Shaping a minibinder against aphid dihydrofolate reductase

The starting design is a 69-residue minibinder that rests two helices against dihydrofolate reductase from aphids (Aphididae). Every structure here is a model, and every verdict on binding is a prediction drawn from the modeled interface rather than a measurement.

Target: MNPTDDMVYSVIAAVSKNGGIGYKGNLPWKIKKEMEYFNLMTTRVNLKGVQNAVIMGRCTWQSIPDKYRPLKGRINVVISKTLNSVPEGVLLYPKLEEALKSLYLNDRIENLWVIGGSGLYKEAVNDKNCKKLFITKIDQEYLCDTFFPDFDTKKFEETSEANVPKGIQEDNGIKYEFKVFKRL

Starting design: MKELKDGDIKLIFNPDDPNDIKVVPPSKITLEQRRKILLQLKKYIIEKGLDSDIYENARKLLEKYRKKE

Predicted structure:
């Protein structure tokens, strides 16, 4: 079939009860175990000698504290038409599609993860090549100015995934649940 | 043995022995053929839970045939 049918990738996001993903360029919550889950899922590989790629927009890139940027153990990919440069080892593309075409050809990359922000999430949920959505549902409302996009839930089905904890989680009184949706 | 192909080029490998792997026909391959076969192999290894050494051995073997004169 068409080579682009093999350009599969996933979304990973944490979403508040009111649909939010950010406030003034930061996460509105601080949930240590959810951050550990994010790092584990985006870093884990099955193959030797490879890494995953994490794909993000400019605002998400700039929201990562300098101490933790670029995210360790993963190839960092920034989507921006306005940035002039990125640090050595970080990749810069003007559009998500161009990044995907290049990254899928790299035999040292196992999985592709879109990690935000709202614009890239919106592109991804409407893209047939985005096969899975890893969404942490945080059971609390937060003041947010950025939201996870509406998407056609009829095109997705909740599924079980290896290494994703089942059931209600809790950290410092905040309840949350890891959910995975696959595109039909 | 299992085989993965792109056009006339086949990668034949043994899921139970990472060292039992060959390219047929044993001729120069293009960068594109190498990439497409490796993508199929990656998917197969992950789906079946096979030894990742199969992937690394395939990467090396296919590079040898890509550089073949």
């Amino acid at each position: 079939m068409n080579p682009t049918d093999d350009m599969v990738y996933s979304v990973i996001a944490a979403v508040s009860k009111n649909g939010g993903i950010g406030y003034k360029g930061n996460l509105p919550w601080k949930i240590k175990k959810e951050m550990e889950y994010f790092n584990l899922m985006t870093t884990r590989v099955n193959l030797k000698g490879v890494q995953n790629a994490v794909i993000m927009g400019r605002c998400t890139w700039q929201s990562i504290p300098d101490k933790y940027r670029p995210l360790k153990g993963r190839i960092n990919v920034v989507i921006s038409k306005t940035l002039n440069s990125v640090p050595e080892g970080v990749l810069l593309y003007p559009k998500l599609e161009e990044a995907l075409k290049s990254l899928y050809l790299n035999d040292r990359i196992e999985n592709l993860w879109v990690i935000g922000g709202s614009g890239l999430y919106k592109e991804a949920v409407n893209d047939k090549n985005c096969k899975k959505l890893f969404i942490t549902k945080i059971d609390q409302e937060y003041l947010c100015d950025t939201f996870f996009p509406d998407f056609d839930t009829k095109k997705f089905e909740e599924t079980s995934e290896a290494n994703v904890p089942k059931g209600i989680q809790e950290d410092n009184g905040i309840k949350y649940e890891f959910k995975v949706f696959k595109r039909l | 043995m299992k085989e993965l192909k792109d056009g006339d080029i086949k990668l034949i490998f043994n899921p139970d022995d990472p060292n039992d792997i060959k390219v047929v026909p044993p001729s120069k391959i293009t960068l594109e053929q190498r990439r497409k076969i490796l993508l199929q192999l990656k998917k197969y290894i992950i789906e079946k839970g096979l030894d990742s050494d199969i992937y690394e051995n395939a990467r090396k073997l296919l590079e040898k045939y890509r550089k073949k004169e």

On the binder's first helix, R35 and L39 lie against the target's helical L105 and Y104. R34 and L38 meet target D107, K43 pairs with target D6, I46 touches target E110, and K42 hydrogen-bonds to the backbone of target I109 and E110. On the second helix, S52 and Y55 cover target L47, while D53 and R59 form salt bridges with target K48 and D107. Each variant is built on the current lead and compared with it. Mutations always refer to the binder.

1. What does D6K+L39Y+K43A do, changing the first strand and first helix together? Result: a predicted gain, and this variant becomes the current lead. L39 touched only target Y104, whereas Y39 also reaches target D6 and L105 and hydrogen-bonds to the backbone of target D6 and V8. A43 gives up the salt bridge to target D6, and binder position 6 has no lasting contact before or after. A larger ring with a polar tip plausibly suits this partly polar site, though the mutations are not tested separately.

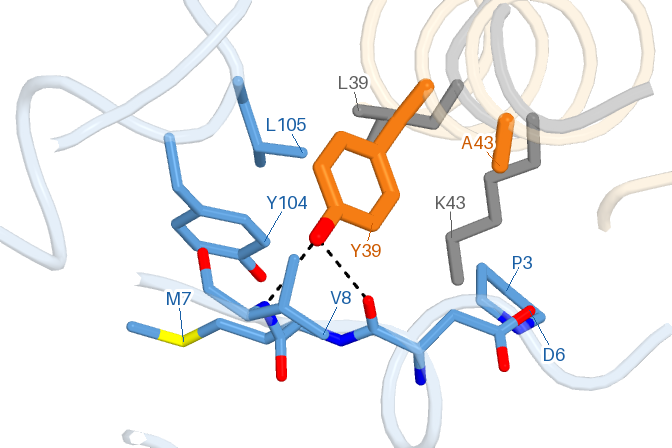
L39Y and K43A near target D6, V8, Y104 and L105, with old side chains in gray, new ones in orange and target residues in blue. The close-ups each come from a single predicted structure, whose polar contacts are dashed; only those that persist from model to model count as bonds in the text.

2. What happens when R34Q+R35A removes two arginines from the first helix? Result: predicted binding is stronger, so both mutations carry forward. Q34 drops the salt bridge to target D107, but A35 touches target Y104 as well as L105. The binder shifts, bringing L31 onto target L105 and E32 onto target M1, while K36 leaves target Y104 and L105. A small residue at 35 may let the helix settle differently, but either mutation could be responsible.

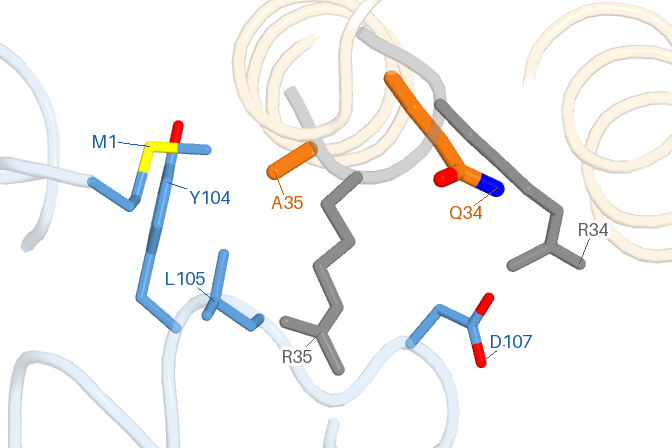
R34Q and R35A beside target Y104, L105 and D107.

3. Does it matter if I46L swaps one isomer for another on the first helix? Result: predicted affinity is lower, and the lead stands. Leucine keeps isoleucine's contacts with target N46 and E110 and adds target L47, but binder S52 loses its packing and backbone hydrogen bond at target K48. The different branching may unsettle the neighboring helix.

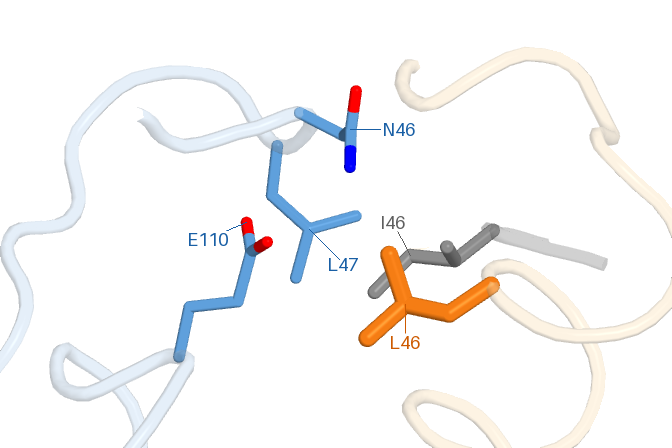
I46L among target N46, L47 and E110.

4. How does A35H+Y55A fare, adding a ring to one helix and removing one from the other? Result: a large predicted loss. The model cannot place this variant with confidence. In the lead, A35 sits against target Y104 and L105, and Y55 covers target L47 while hydrogen-bonding to the backbone of target D107. Histidine might crowd the first site, alanine might leave a gap at the second, or both.

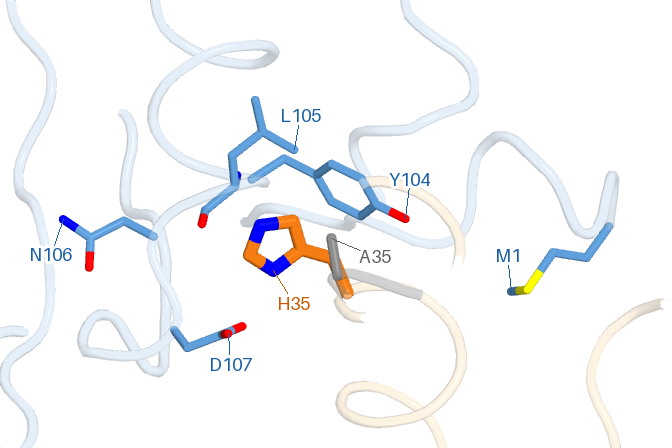
A35H with target Y104, L105, N106 and D107.

5. What comes of K36L, which takes a charge off the first helix? Result: the mutation is predicted to be harmless, with no clear benefit, and is not kept. The lead's K36 forms a salt bridge with target D6, while leucine lies against target M1 and M7. Nonpolar packing seems to make up for the lost charge pair.

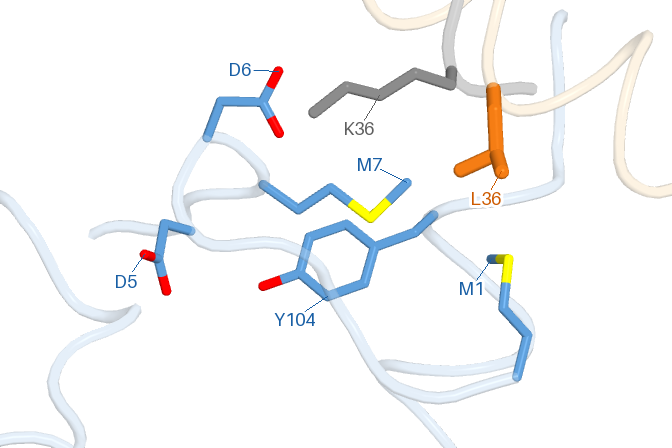
K36L near target M1, D6 and M7.

6. What follows when S52W puts tryptophan on the second helix? Result: the variant is far less likely to bind, by the model. No reliable pose emerges. Serine nestles against target L47 and K48 and hydrogen-bonds to the latter's backbone, so the bulky indole probably lacks room this close to the loop.

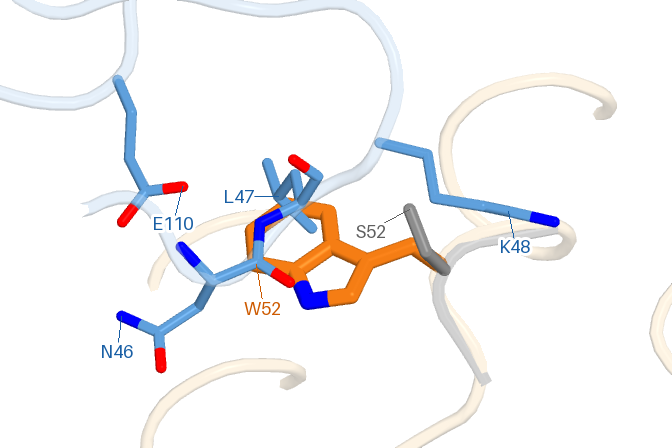
S52W laid onto the earlier design's pose, beside target L47 and K48.

7. And if R59H places histidine farther along that helix? Result: predicted binding is much weaker. Arginine forms a salt bridge with target D107 despite lying near the like charge of target R108. Histidine touches and hydrogen-bonds to both, but being shorter and mostly uncharged, it does not keep the bridge. Binder S52 also leaves target K48, and E32 leaves target M1. New contacts elsewhere apparently cannot repay these losses.

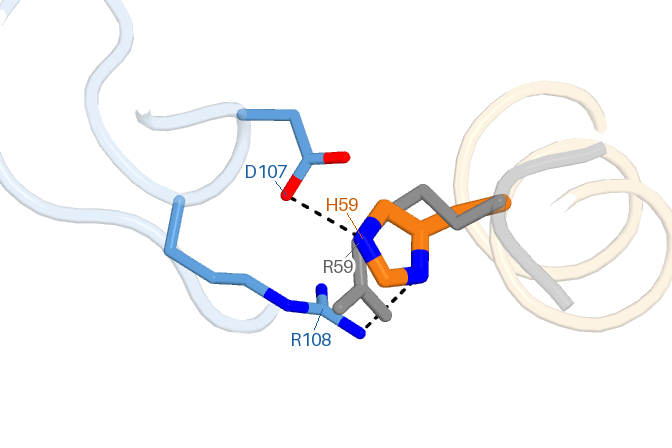
R59H facing target D107 and R108.

8. What is the effect of E32M+Y39R, both on the first helix? Result: the pair is predicted to be harmful. M32 moves from glutamate's place on target M1 to target Y104 and L105. R39 still touches target Y104 and hydrogen-bonds to the backbone of target L103 and Y104, but abandons tyrosine's contacts with target D6, M7 and V8. A flexible chain may fill this site less well than a ring, although M32 could share the blame.

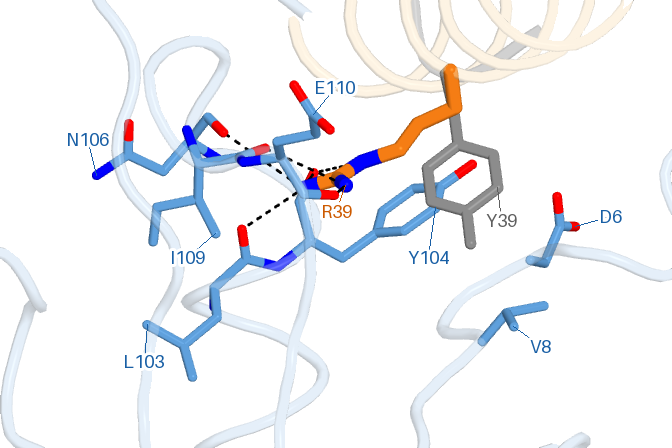
Y39R near target D6, V8, L103 and Y104.

9. How do three chemically conservative changes, A35V+Y39F+E56D, add up? Result: predicted affinity is far lower. V35 retains alanine's contacts with target Y104 and L105. F39, lacking the hydroxyl, loses the backbone hydrogen bond to target V8 and touches only target D6. On the second helix, the shorter D56 loses glutamate's salt bridge to target R108, and R59 loses its bridge to target D107. Lost polar anchors are a plausible cause, but no single mutation is isolated.

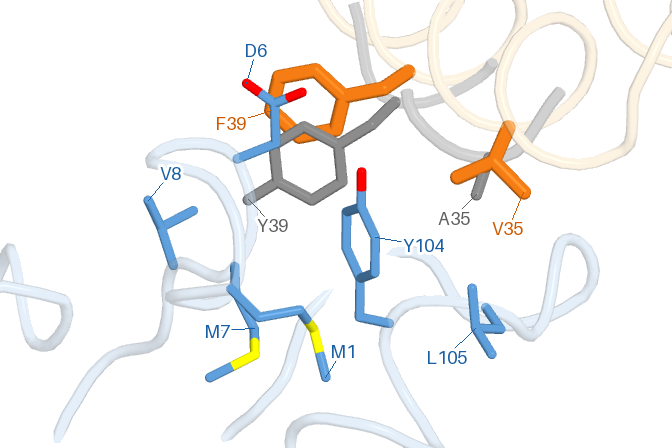
A35V and Y39F with target D6, M7, V8, Y104 and L105.

10. What does E56L do by itself on the second helix? Result: a predicted loss. Leucine trades the salt bridge with target R108 for packing on target K48. Binder R59 again loses its bridge to target D107, bonding to target backbone instead, and L31 leaves target L105. Since aspartate came with the same broken bridges, glutamate's charge and reach may both help organize this patch.

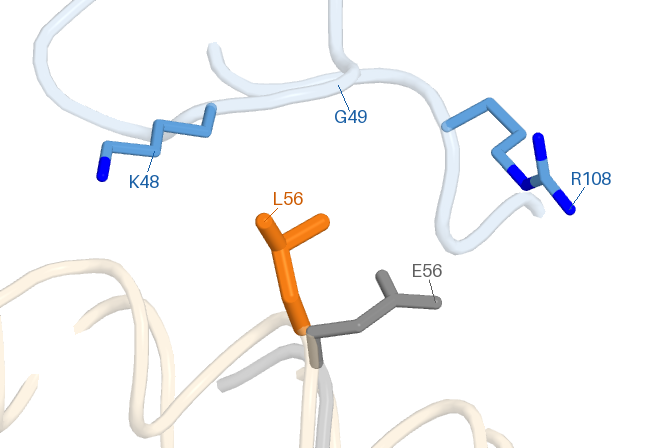
E56L near target K48, G49 and R108.

11. Where does D53E+Y55F leave the design, with two close substitutions on the second helix? Result: it is less likely to bind, by the model. E53 keeps the charge but not aspartate's salt bridge to target K48. F55 still covers target L47 but has no hydroxyl to offer the backbone of target D107. Binder S52 also loses hold of target K48. Precise polar geometry seems to matter here, though the two effects cannot be separated.

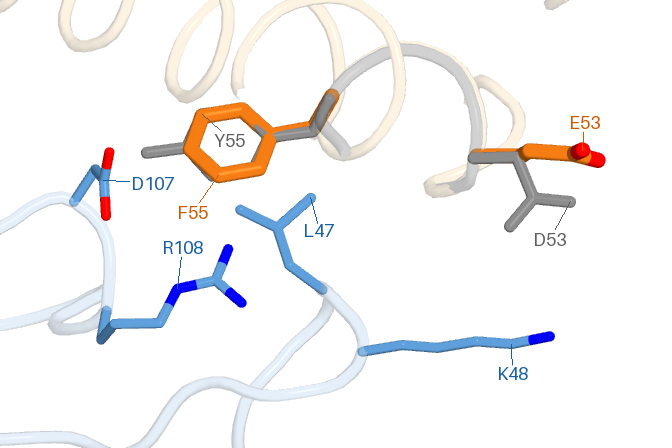
D53E and Y55F beside target L47, K48 and D107.

12. What if L31Y+L38H replaces two first-helix leucines with rings? Result: predicted binding is much weaker. Y31 touches target L105 and H38 touches target D107, just as the leucines did. The contacts do not explain the drop.

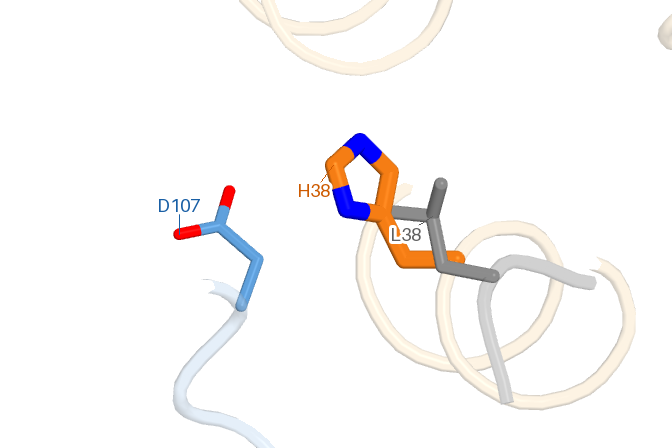
L38H next to target D107.

13. How does K36L behave when joined by a second first-helix mutation, in E32A+K36L? Result: predicted affinity is lower. A32 loses glutamate's contact with target M1. L36 again gives up the bridge to target D6, this time settling on target Y104. Because K36L alone was predicted to be harmless, the loss points to E32A, at least in this pairing, perhaps because neither position now covers target M1.

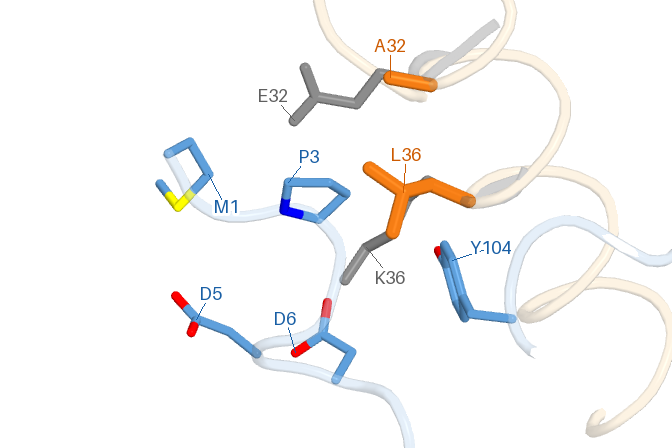
E32A and K36L near target M1, D6 and Y104.

14. What does K42N do, shortening a first-helix side chain and removing its charge? Result: it is predicted to be very harmful. The model finds no dependable placement. Lysine lies along target L47 and hydrogen-bonds to the backbone of target I109 and E110. Asparagine probably cannot span that distance, and it lacks the positive tip that suits backbone carbonyls.

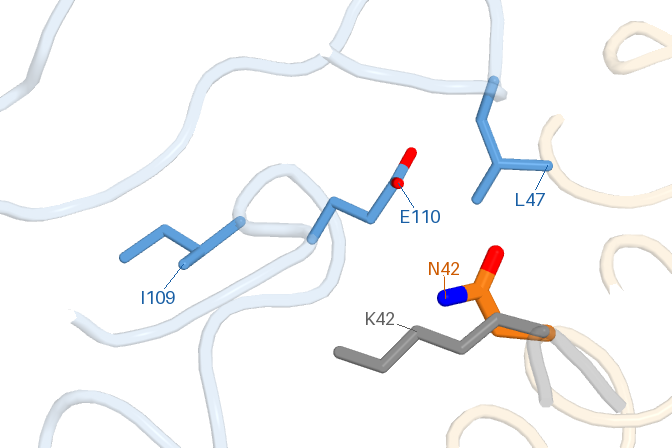
K42N laid onto the earlier design's pose, near target L47, I109 and E110.

15. What difference does I45V make by trimming one carbon from the first helix? Result: the variant is more likely to bind, by the model, and takes over as the current lead. Isoleucine rested on target L47, which valine only grazes. Binder I46 now reaches target L47, K36 touches target T4, and K6 pairs with target D6. Less bulk may let neighboring residues seat better, though the contacts do not settle the cause.

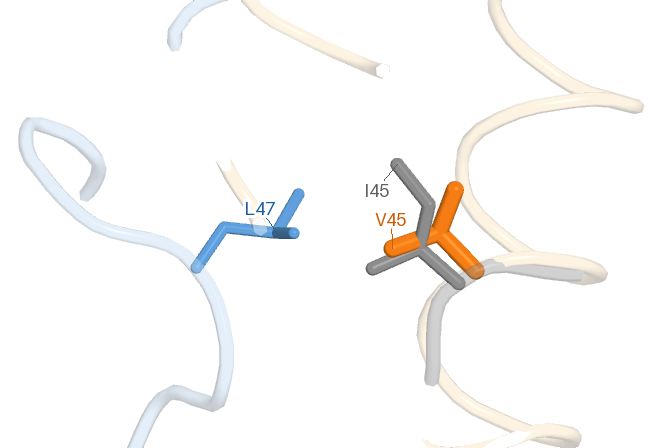
I45V beside target L47.

16. What about I9V+Y39W, which changes the second strand and enlarges a first-helix ring? Result: a predicted gain, and both mutations are kept. Binder position 9 makes no lasting target contact in either form. W39 retains target M7 and Y104, leaves target D6 and reaches L112 on a target strand. Its backbone hydrogen bond goes to target Y104 in place of V8, and Q34 now bonds to target D107. The broad indole is the likelier contributor, but I9V could act through the binder's fold.

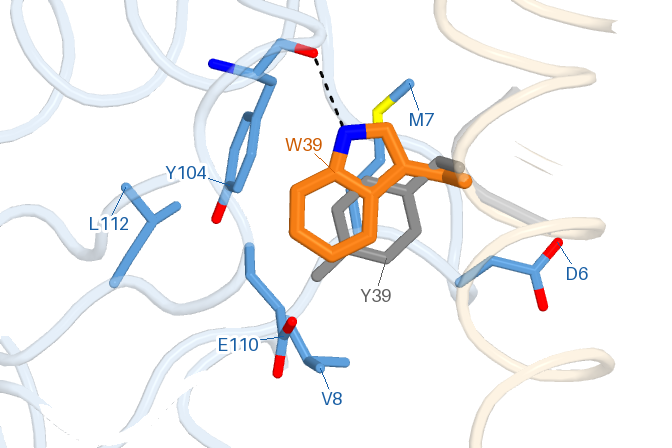
Y39W among target M7, V8, Y104 and L112.

17. How does E32F fare, putting an aromatic ring on the first helix? Result: predicted binding is essentially unchanged, so the lead stays. Phenylalanine extends glutamate's contact with target M1 to target T4 and M7, and K36 pairs with target D6. However, K36 leaves target M1, and Q34 and Q40 lose hydrogen bonds to target D107 and D6. The changes appear to cancel.

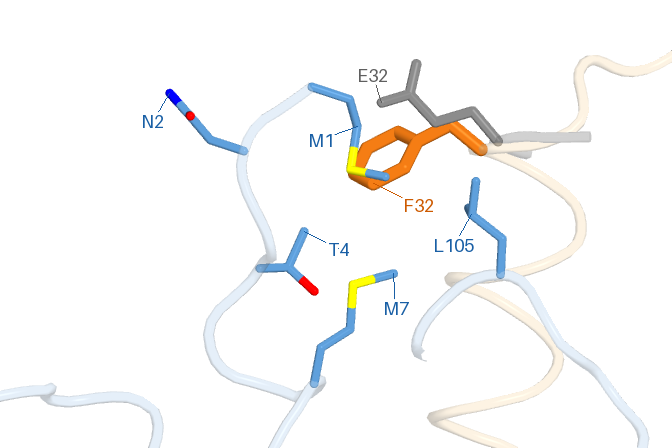
E32F near target M1, T4 and M7.

The best design overall is variant 16, which carries D6K+I9V+R34Q+R35A+L39W+K43A+I45V. Its interface is modeled with confidence, and its predicted binding is far stronger than that of the starting design.

Final design: MKELKKGDVKLIFNPDDPNDIKVVPPSKITLEQQAKILWQLKAYVIEKGLDSDIYENARKLLEKYRKKE

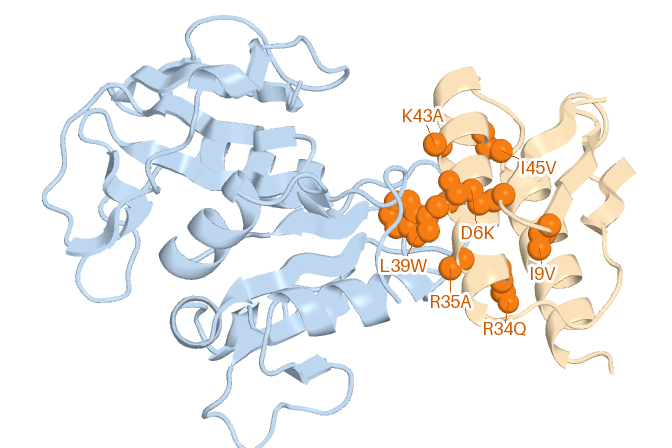
The whole final complex, with the target in pale blue, the binder in pale orange and the side chains that differ from the start as orange spheres.

What, then, does this target want? Near target M7, Y104 and L112, the predictions favor a large aromatic residue at binder position 39 that can also donate a hydrogen bond. Beside target L105 they favor a small A35, with leucines retained at 31 and 38. These preferences all come from combined mutations and remain tentative. Binder positions 32 and 36 appear more tolerant, though probably best with at least one covering target M1.

Around target L47, K48 and D107 through E110, the predictions favor a long, positive K42, a trimmed V45, a beta-branched I46, a small polar S52 and a charged R59. They also favor keeping Y55 with its hydroxyl, along with D53 and E56, although these acids show no steady salt bridges in the final model. They argue against bulk at 52, shorter neutral residues at 42 or 59, and leucine at 46 or 56. Here, added contacts do not guarantee a predicted gain, especially when existing backbone hydrogen bonds are lost.